# Editing a nanobody against a VapC family toxin

The target was a bacterial type II toxin-antitoxin system VapC family toxin: MRPMVVDCSVTTGWVLISQSDDYTDAVRDRMATTRAFVPGIWLYEAANVLLQAEKRKIITREDSTEFFQIVKNLPLEIVQKNDGEWSELLLWLAKTHQMTVYDTAYLHLAMDRGYPLATRDKKMASAARLAGVPIFQP

The starting nanobody, numbered sequentially along its chain: QVQLVESGGGLVQAGDSLRLSCAASGRGIRIYSMGWFRQAPGKERERVASIDLFRGITDYADSVKGRFTISRDNAKRTLYLQMNTLKPEDTAVYYCAANLGFSRLYWGQGTQVTVSS

The two are predicted to dock like this:
């Protein structure tokens, strides 16, 4: 099985009930036979998901603490890149597909590695298809 | 942190029934499967029954099939084990376990079940 790049909202759906659905479960089931990759921005995005969920009282402070303990045991690899060379490509992709630079980091990593992308985000999925990146379909 | 608390154990006669409960904390945290394990003195811990909370698929050890039933109440985050036709060989500490989507299991403290002849 090829590894895949996984959107942040999918990874938080493995742990948080409020973010879970059939798609996130299907990606998790694939993890039995593959590895997941995320760009460096992922950690900041995950933390922000928890912050917003706490503010909305969807989860407690204790749940946020447990999330990070669980994440340490996830089969996720965080890919850090040197910033200089990829920044122009990220800007071009973001403008071309009308995406945030943050979302574009996932697409760029999938393009760079030749891996499929697991996402529920329709805009990211459309951009991926145009760039020749397969979208994980359960 | 997810915590599992078992209850419902005790001393019973062979042929009796017992119902074990396991309450899980951490309401915002997804649990993918839960199960019951048991450990008799001097023996290794063994799986008794499990349930996949996503698909509802159950699995049982051969030694308990037809006598034990695993079930859950997702709203209360509670797992049950109905144990019918108990035998002395069912005597053990029974542990609740939860899988949060990965290979590591989270364990309760256990509840003693003793079946006298």

All structures and outcomes here were predicted by computation, and none was tested experimentally.

## Trial 1: L100->F/F102->R

L100->F/F102->R, both in CDR3, came out behind the starting design in the prediction. L100 had rested against target I70, and F102 against target W14, L74 and P75. The variant could not be placed reliably. A charged arginine probably suited that nonpolar patch poorly, though either edit could have been responsible.

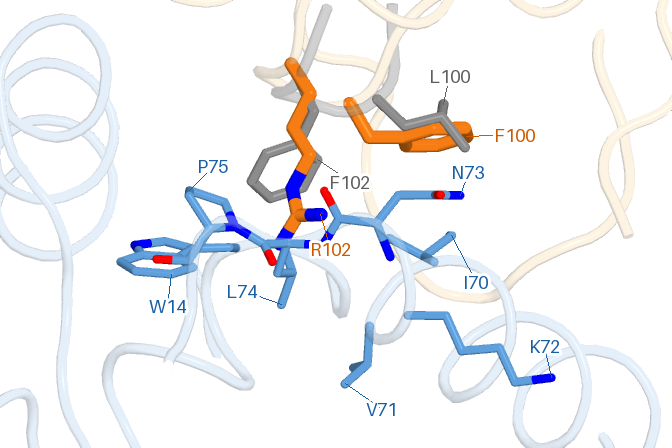
L100->F/F102->R is overlaid on the earlier pose near target W14, I70, L74 and P75, with old side chains gray, new ones orange and target residues blue. In every panel, a dashed line is a polar contact in that particular model; only those that persist from model to model count as bonds in the text.

## Trial 2: I29->K

In CDR1, I29->K was predicted to impair binding. The isoleucine had touched target V15, D63 and E66, while lysine left the binding position uncertain. Despite the nearby acids, this site seemed to prefer a nonpolar side chain.

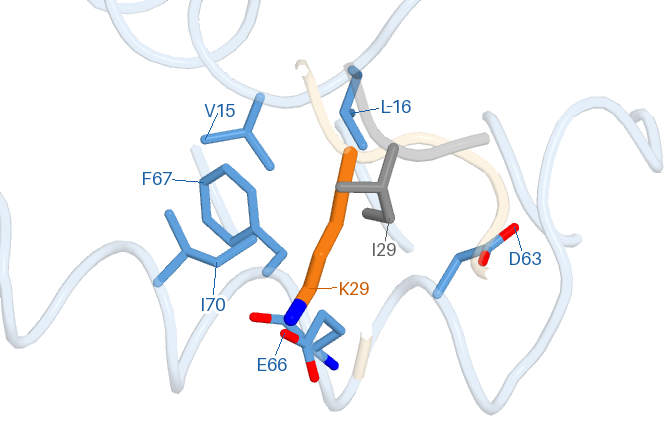
I29->K is overlaid on the earlier pose near target V15, D63 and E66.

## Trial 3: R30->K

R30->K, also in CDR1, came out ahead in the prediction and was carried forward. Lysine preserved the backbone hydrogen bond to target V15 and the salt bridge to target D25. It gave up arginine's packing against target V15 and I17 but gained a hydrogen bond to target S20, which may explain the advantage. Binder I29 also lost touch with target V15.

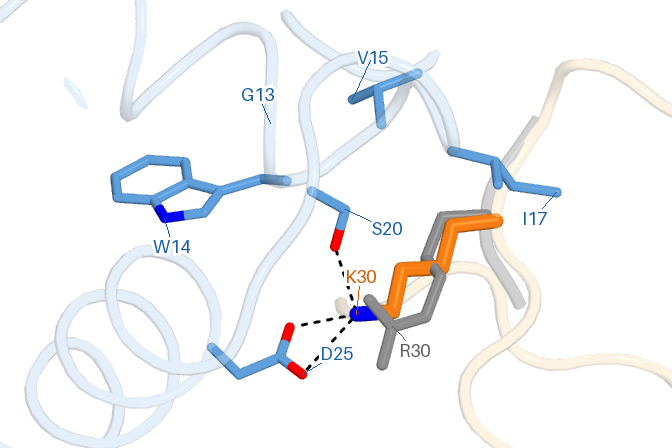
R30->K is shown with target V15, I17, S20 and D25.

## Trial 4: K30->S

K30->S fell far behind the best design so far in the prediction, and no dependable complex emerged. Serine is short and uncharged, so it probably could not replace lysine's links to target S20 and D25.

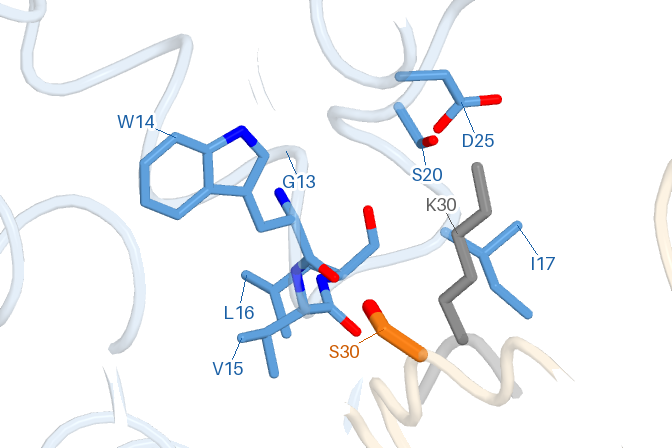
K30->S is overlaid on the earlier pose near target V15, S20 and D25.

## Trial 5: Y32->H/F54->W

Y32->H/F54->W was predicted to improve binding, and both edits were kept. In CDR1, histidine retained tyrosine's hydrogen bond to the target W14 backbone and its packing against target W14 and R28, while adding a hydrogen bond to that arginine.

In CDR2, phenylalanine had touched target D25. The larger tryptophan also reached target A26 and D29 and hydrogen-bonded to target D22. Binder K30 gained packing against target W14 and V15. Either edit could have supplied the benefit.

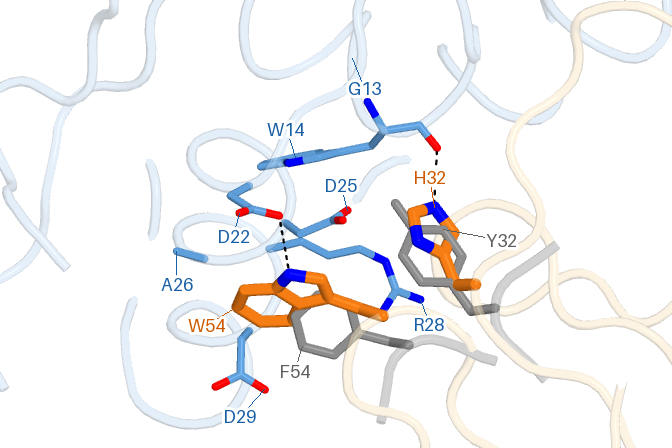
Y32->H/F54->W is shown with target W14, D22, D25, A26, R28 and D29.

## Trial 6: H32->Y/N99->H

The prediction put H32->Y/N99->H far behind. Restoring tyrosine removed the hydrogen bond to target R28, while CDR3 position 99 only grazed that arginine before and after. Binder W54 lost its contacts with target D22 and A26, and binder K30 its packing against target W14. The pair apparently disturbed neighbouring loops too.

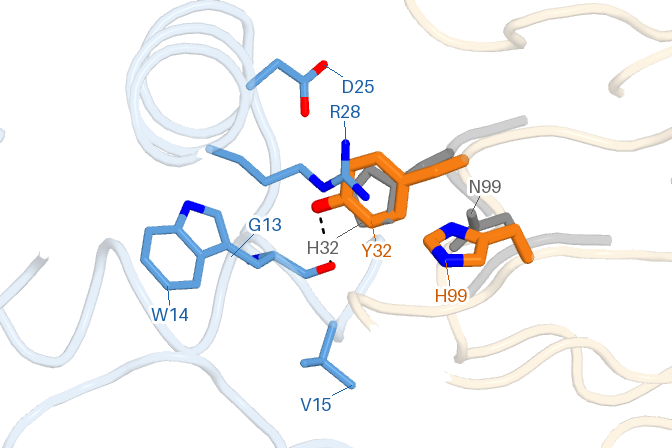
H32->Y/N99->H is shown with target W14, D25 and R28.

## Trial 7: R27->H/F102->L

R27->H/F102->L was predicted to impair binding severely, leaving no trustworthy placement. R27 in CDR1 had only brushed target D63, whereas F102 had nestled among target W14, R28, M31, L74 and P75. Losing that broad aromatic surface was the likelier cause, although it was not tested alone.

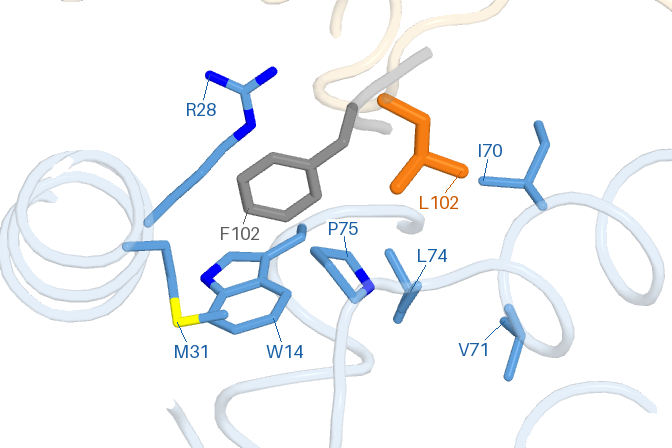
F102->L is overlaid on the earlier pose near target W14, R28, M31, L74 and P75.

## Trial 8: K30->S/G101->L

K30->S/G101->L came out far behind in the prediction, with its position unresolved. G101 in CDR3 had hydrogen-bonded through its backbone to target R28. Since removing the lysine had been very costly by itself, this said little about leucine.

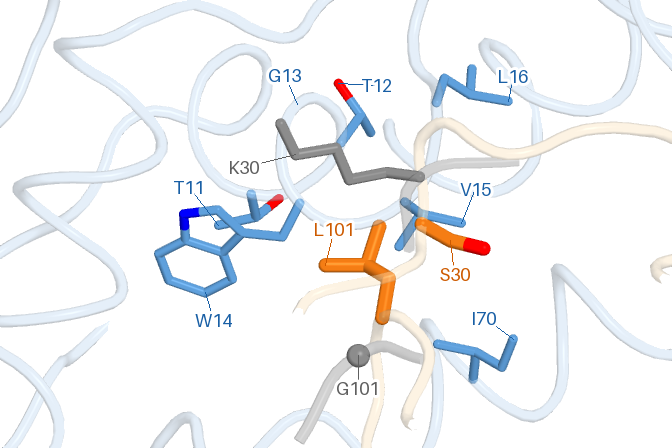
K30->S/G101->L is overlaid on the earlier pose near target W14, V15 and I70.

## Trial 9: H32->Y/L100->N

Predicted binding was greatly impaired by H32->Y/L100->N, and no clear binding mode remained. Tyrosine had not reproduced histidine's hydrogen bond to target R28 earlier, and polar asparagine was presumably a poor partner for target I70. Their effects could not be separated.

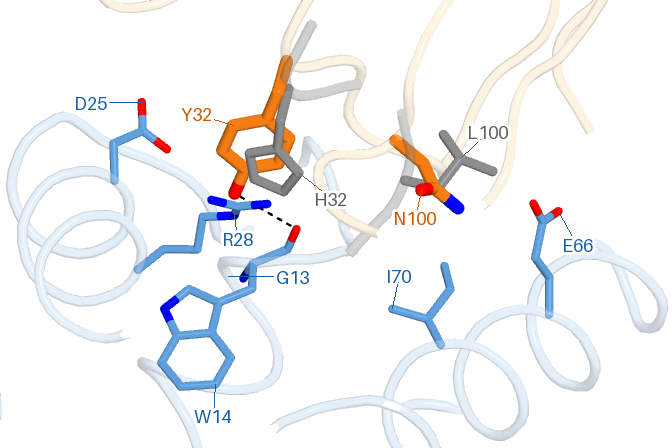
H32->Y/L100->N is shown with target W14, R28 and I70.

## Trial 10: G28->V/L100->H

G28->V/L100->H also landed far behind in the prediction, without a credible complex. G28 in CDR1 had formed a backbone-to-backbone hydrogen bond with target I17. Branched valine may have distorted that approach, or histidine may have fitted badly against target I70.

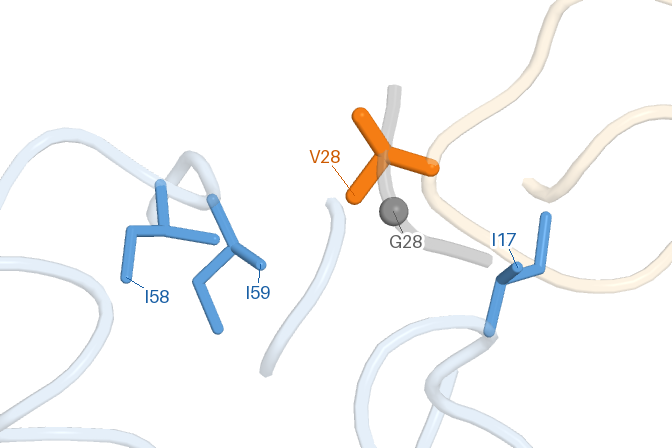
G28->V is shown with target I17, I58 and I59.

## Trial 11: G101->F/Y106->F

With G101->F/Y106->F, predicted binding suffered heavily and the placement became uncertain. Y106 in CDR3 had touched and hydrogen-bonded to target E66, using a hydroxyl that phenylalanine lacks. A ring at position 101 may also have crowded the backbone's approach to target R28.

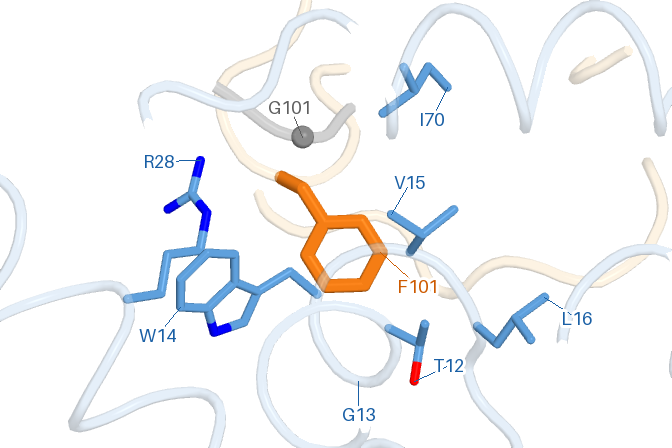
G101->F is overlaid on the earlier pose near target W14, R28 and I70.

## Trial 12: G101->R

G101->R alone came out far behind in the prediction and could not be positioned with confidence. Glycine's small size or flexibility probably allowed its backbone to reach target R28. Arginine added bulk as well as a like charge.

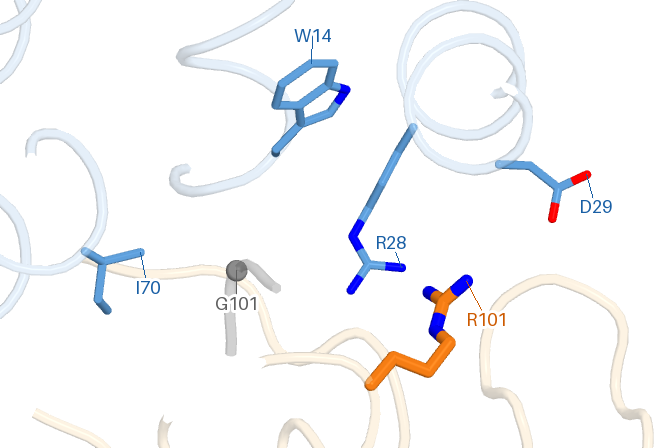
G101->R is overlaid on the earlier pose near target W14, R28 and I70.

## Trial 13: G28->S/R55->N

G28->S/R55->N was predicted to impair binding sharply, with no reliable structure for the complex. Neutral asparagine could not replace the salt bridge from R55 in CDR2 to target D29. Even serine may have disturbed the backbone pairing with target I17, but neither edit was isolated.

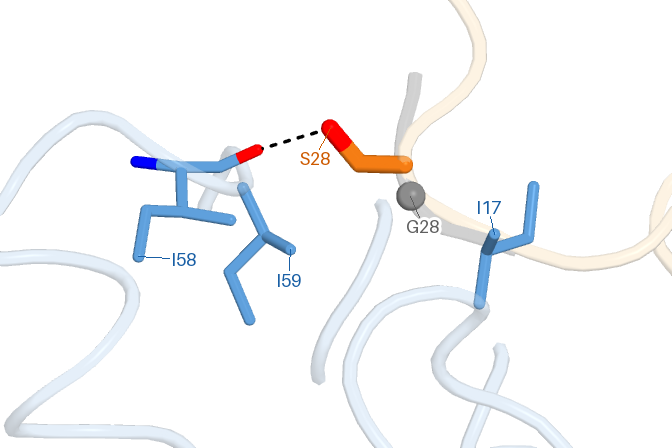
G28->S is shown with target I17, I58 and I59.

## Trial 14: G101->T/Y106->Q

The prediction left G101->T/Y106->Q far behind, its binding mode undetermined. Glutamine can hydrogen-bond but lacks the ring that lay against target E66. Threonine fitted the pattern at position 101, where every replacement tried accompanied a large setback.

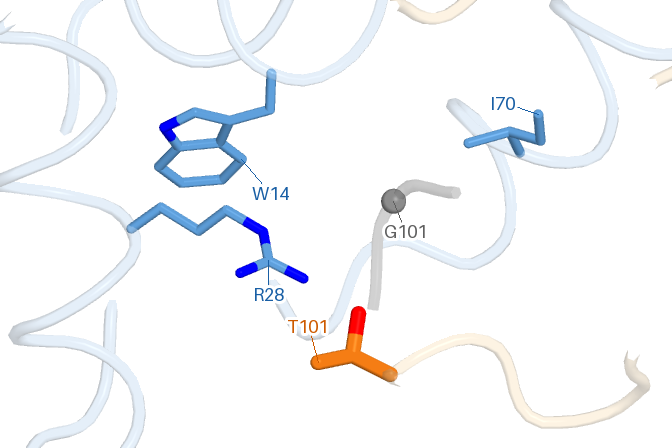
G101->T is overlaid on the earlier pose near target W14, R28 and I70.

## Trial 15: F102->Y

F102->Y came out behind in the prediction, and the nanobody shifted. Tyrosine left the pocket around target W14, M31 and P75 to lie against target E66, Q69 and I70, hydrogen-bonding to the glutamate. Binder H32 and K30 lost their hold on target W14. Binder I29, K30 and W54 newly touched target V15, I17 and W14, respectively, apparently without compensating. The original pocket probably had no place for a hydroxyl.

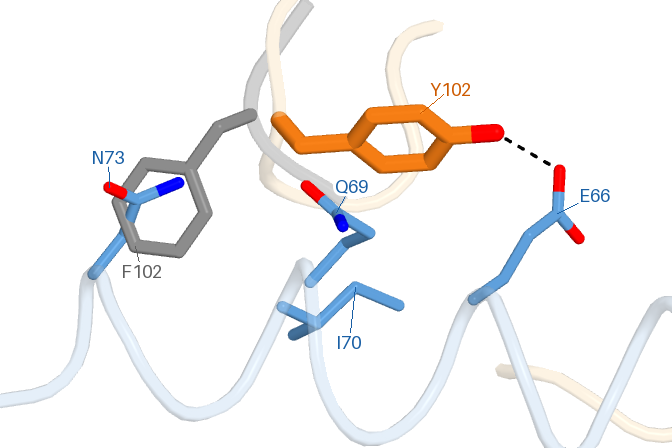
F102->Y is shown with target E66, Q69, I70 and N73, with the old binder laid onto the new pose.

## Trial 16: L100->M

L100->M was predicted to impair binding greatly and gave no convincing placement. Methionine is also nonpolar, so leucine's branched shape may have mattered. Its modest contact with target I70 did not explain so large an effect.

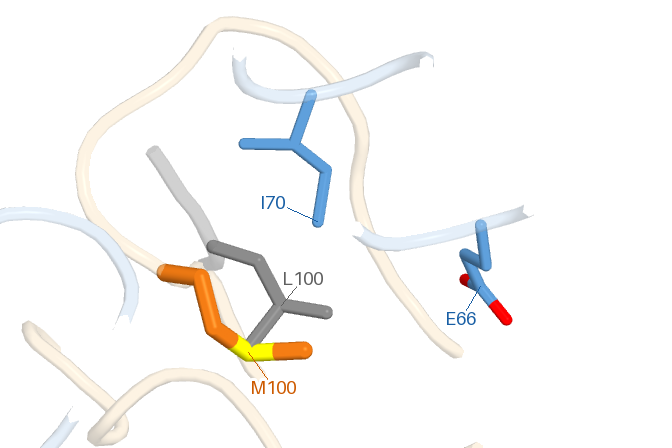
L100->M is overlaid on the earlier pose near target E66 and I70.

## Trial 17: I29->F/W54->F

I29->F/W54->F came out far ahead in the prediction, and both edits were kept. By then I29 had been touching only target F67, whereas phenylalanine spread across target D63, E66, F67 and I70. F54 lacked tryptophan's hydrogen bond but still lay against target D22, D25, A26 and D29. Binder R27 gained contact with target I58, and binder K30 with target L16. Fuller packing at position 29 was a plausible explanation, though that edit was never tried alone.

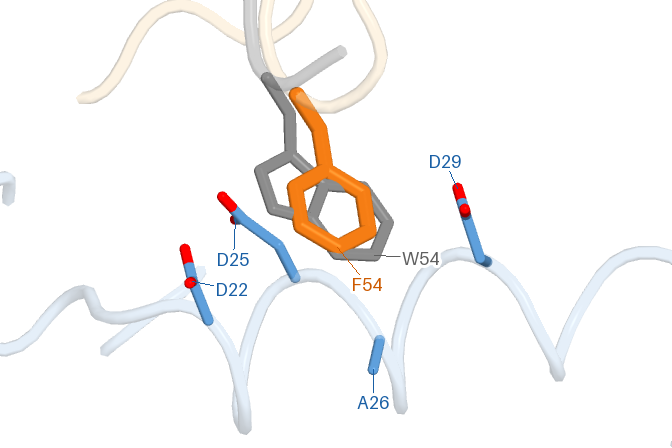
W54->F is shown with target D22, D25, A26 and D29.

## The best design and what the target wants

The last variant was the best overall. It carried I29->F/R30->K/Y32->H relative to the start and came out far ahead of it, with a confidently predicted interface.

Its sequence: QVQLVESGGGLVQAGDSLRLSCAASGRGFKIHSMGWFRQAPGKERERVASIDLFRGITDYADSVKGRFTISRDNAKRTLYLQMNTLKPEDTAVYYCAANLGFSRLYWGQGTQVTVSS

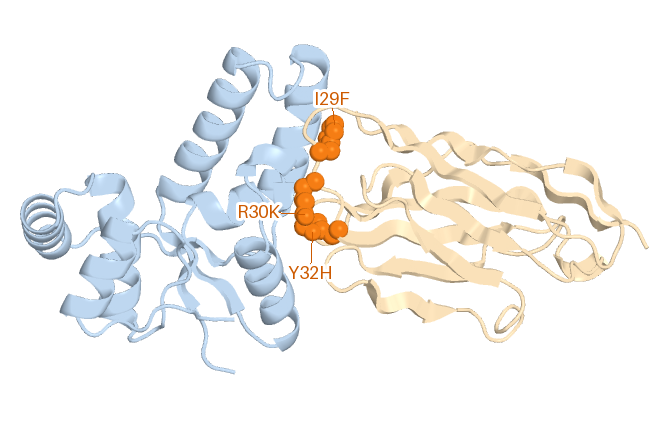
The final complex is shown with the target pale blue, the binder pale orange and side chains that differ from the start as orange spheres.

In CDR1, the predictions favored a long, positive lysine at 30 to reach target S20 and D25. Within paired edits, they also favored phenylalanine at 29 against target F67 and I70, and histidine at 32 beside target W14 and R28. In CDR3, they favored leucine at 100 against target I70, glycine at 101 beside target R28, and phenylalanine at 102 against target W14, M31 and P75.

Binder G28, R55 and Y106 appeared worth keeping for their bonds to target I17, D29 and E66, respectively, though each was changed only alongside another edit. Position 54 accommodated either phenylalanine or tryptophan. The predictions argued against lysine at 29, a short neutral residue at 30, added bulk at 101, a hydroxyl on the ring at 102, and even a conservative swap to methionine at 100.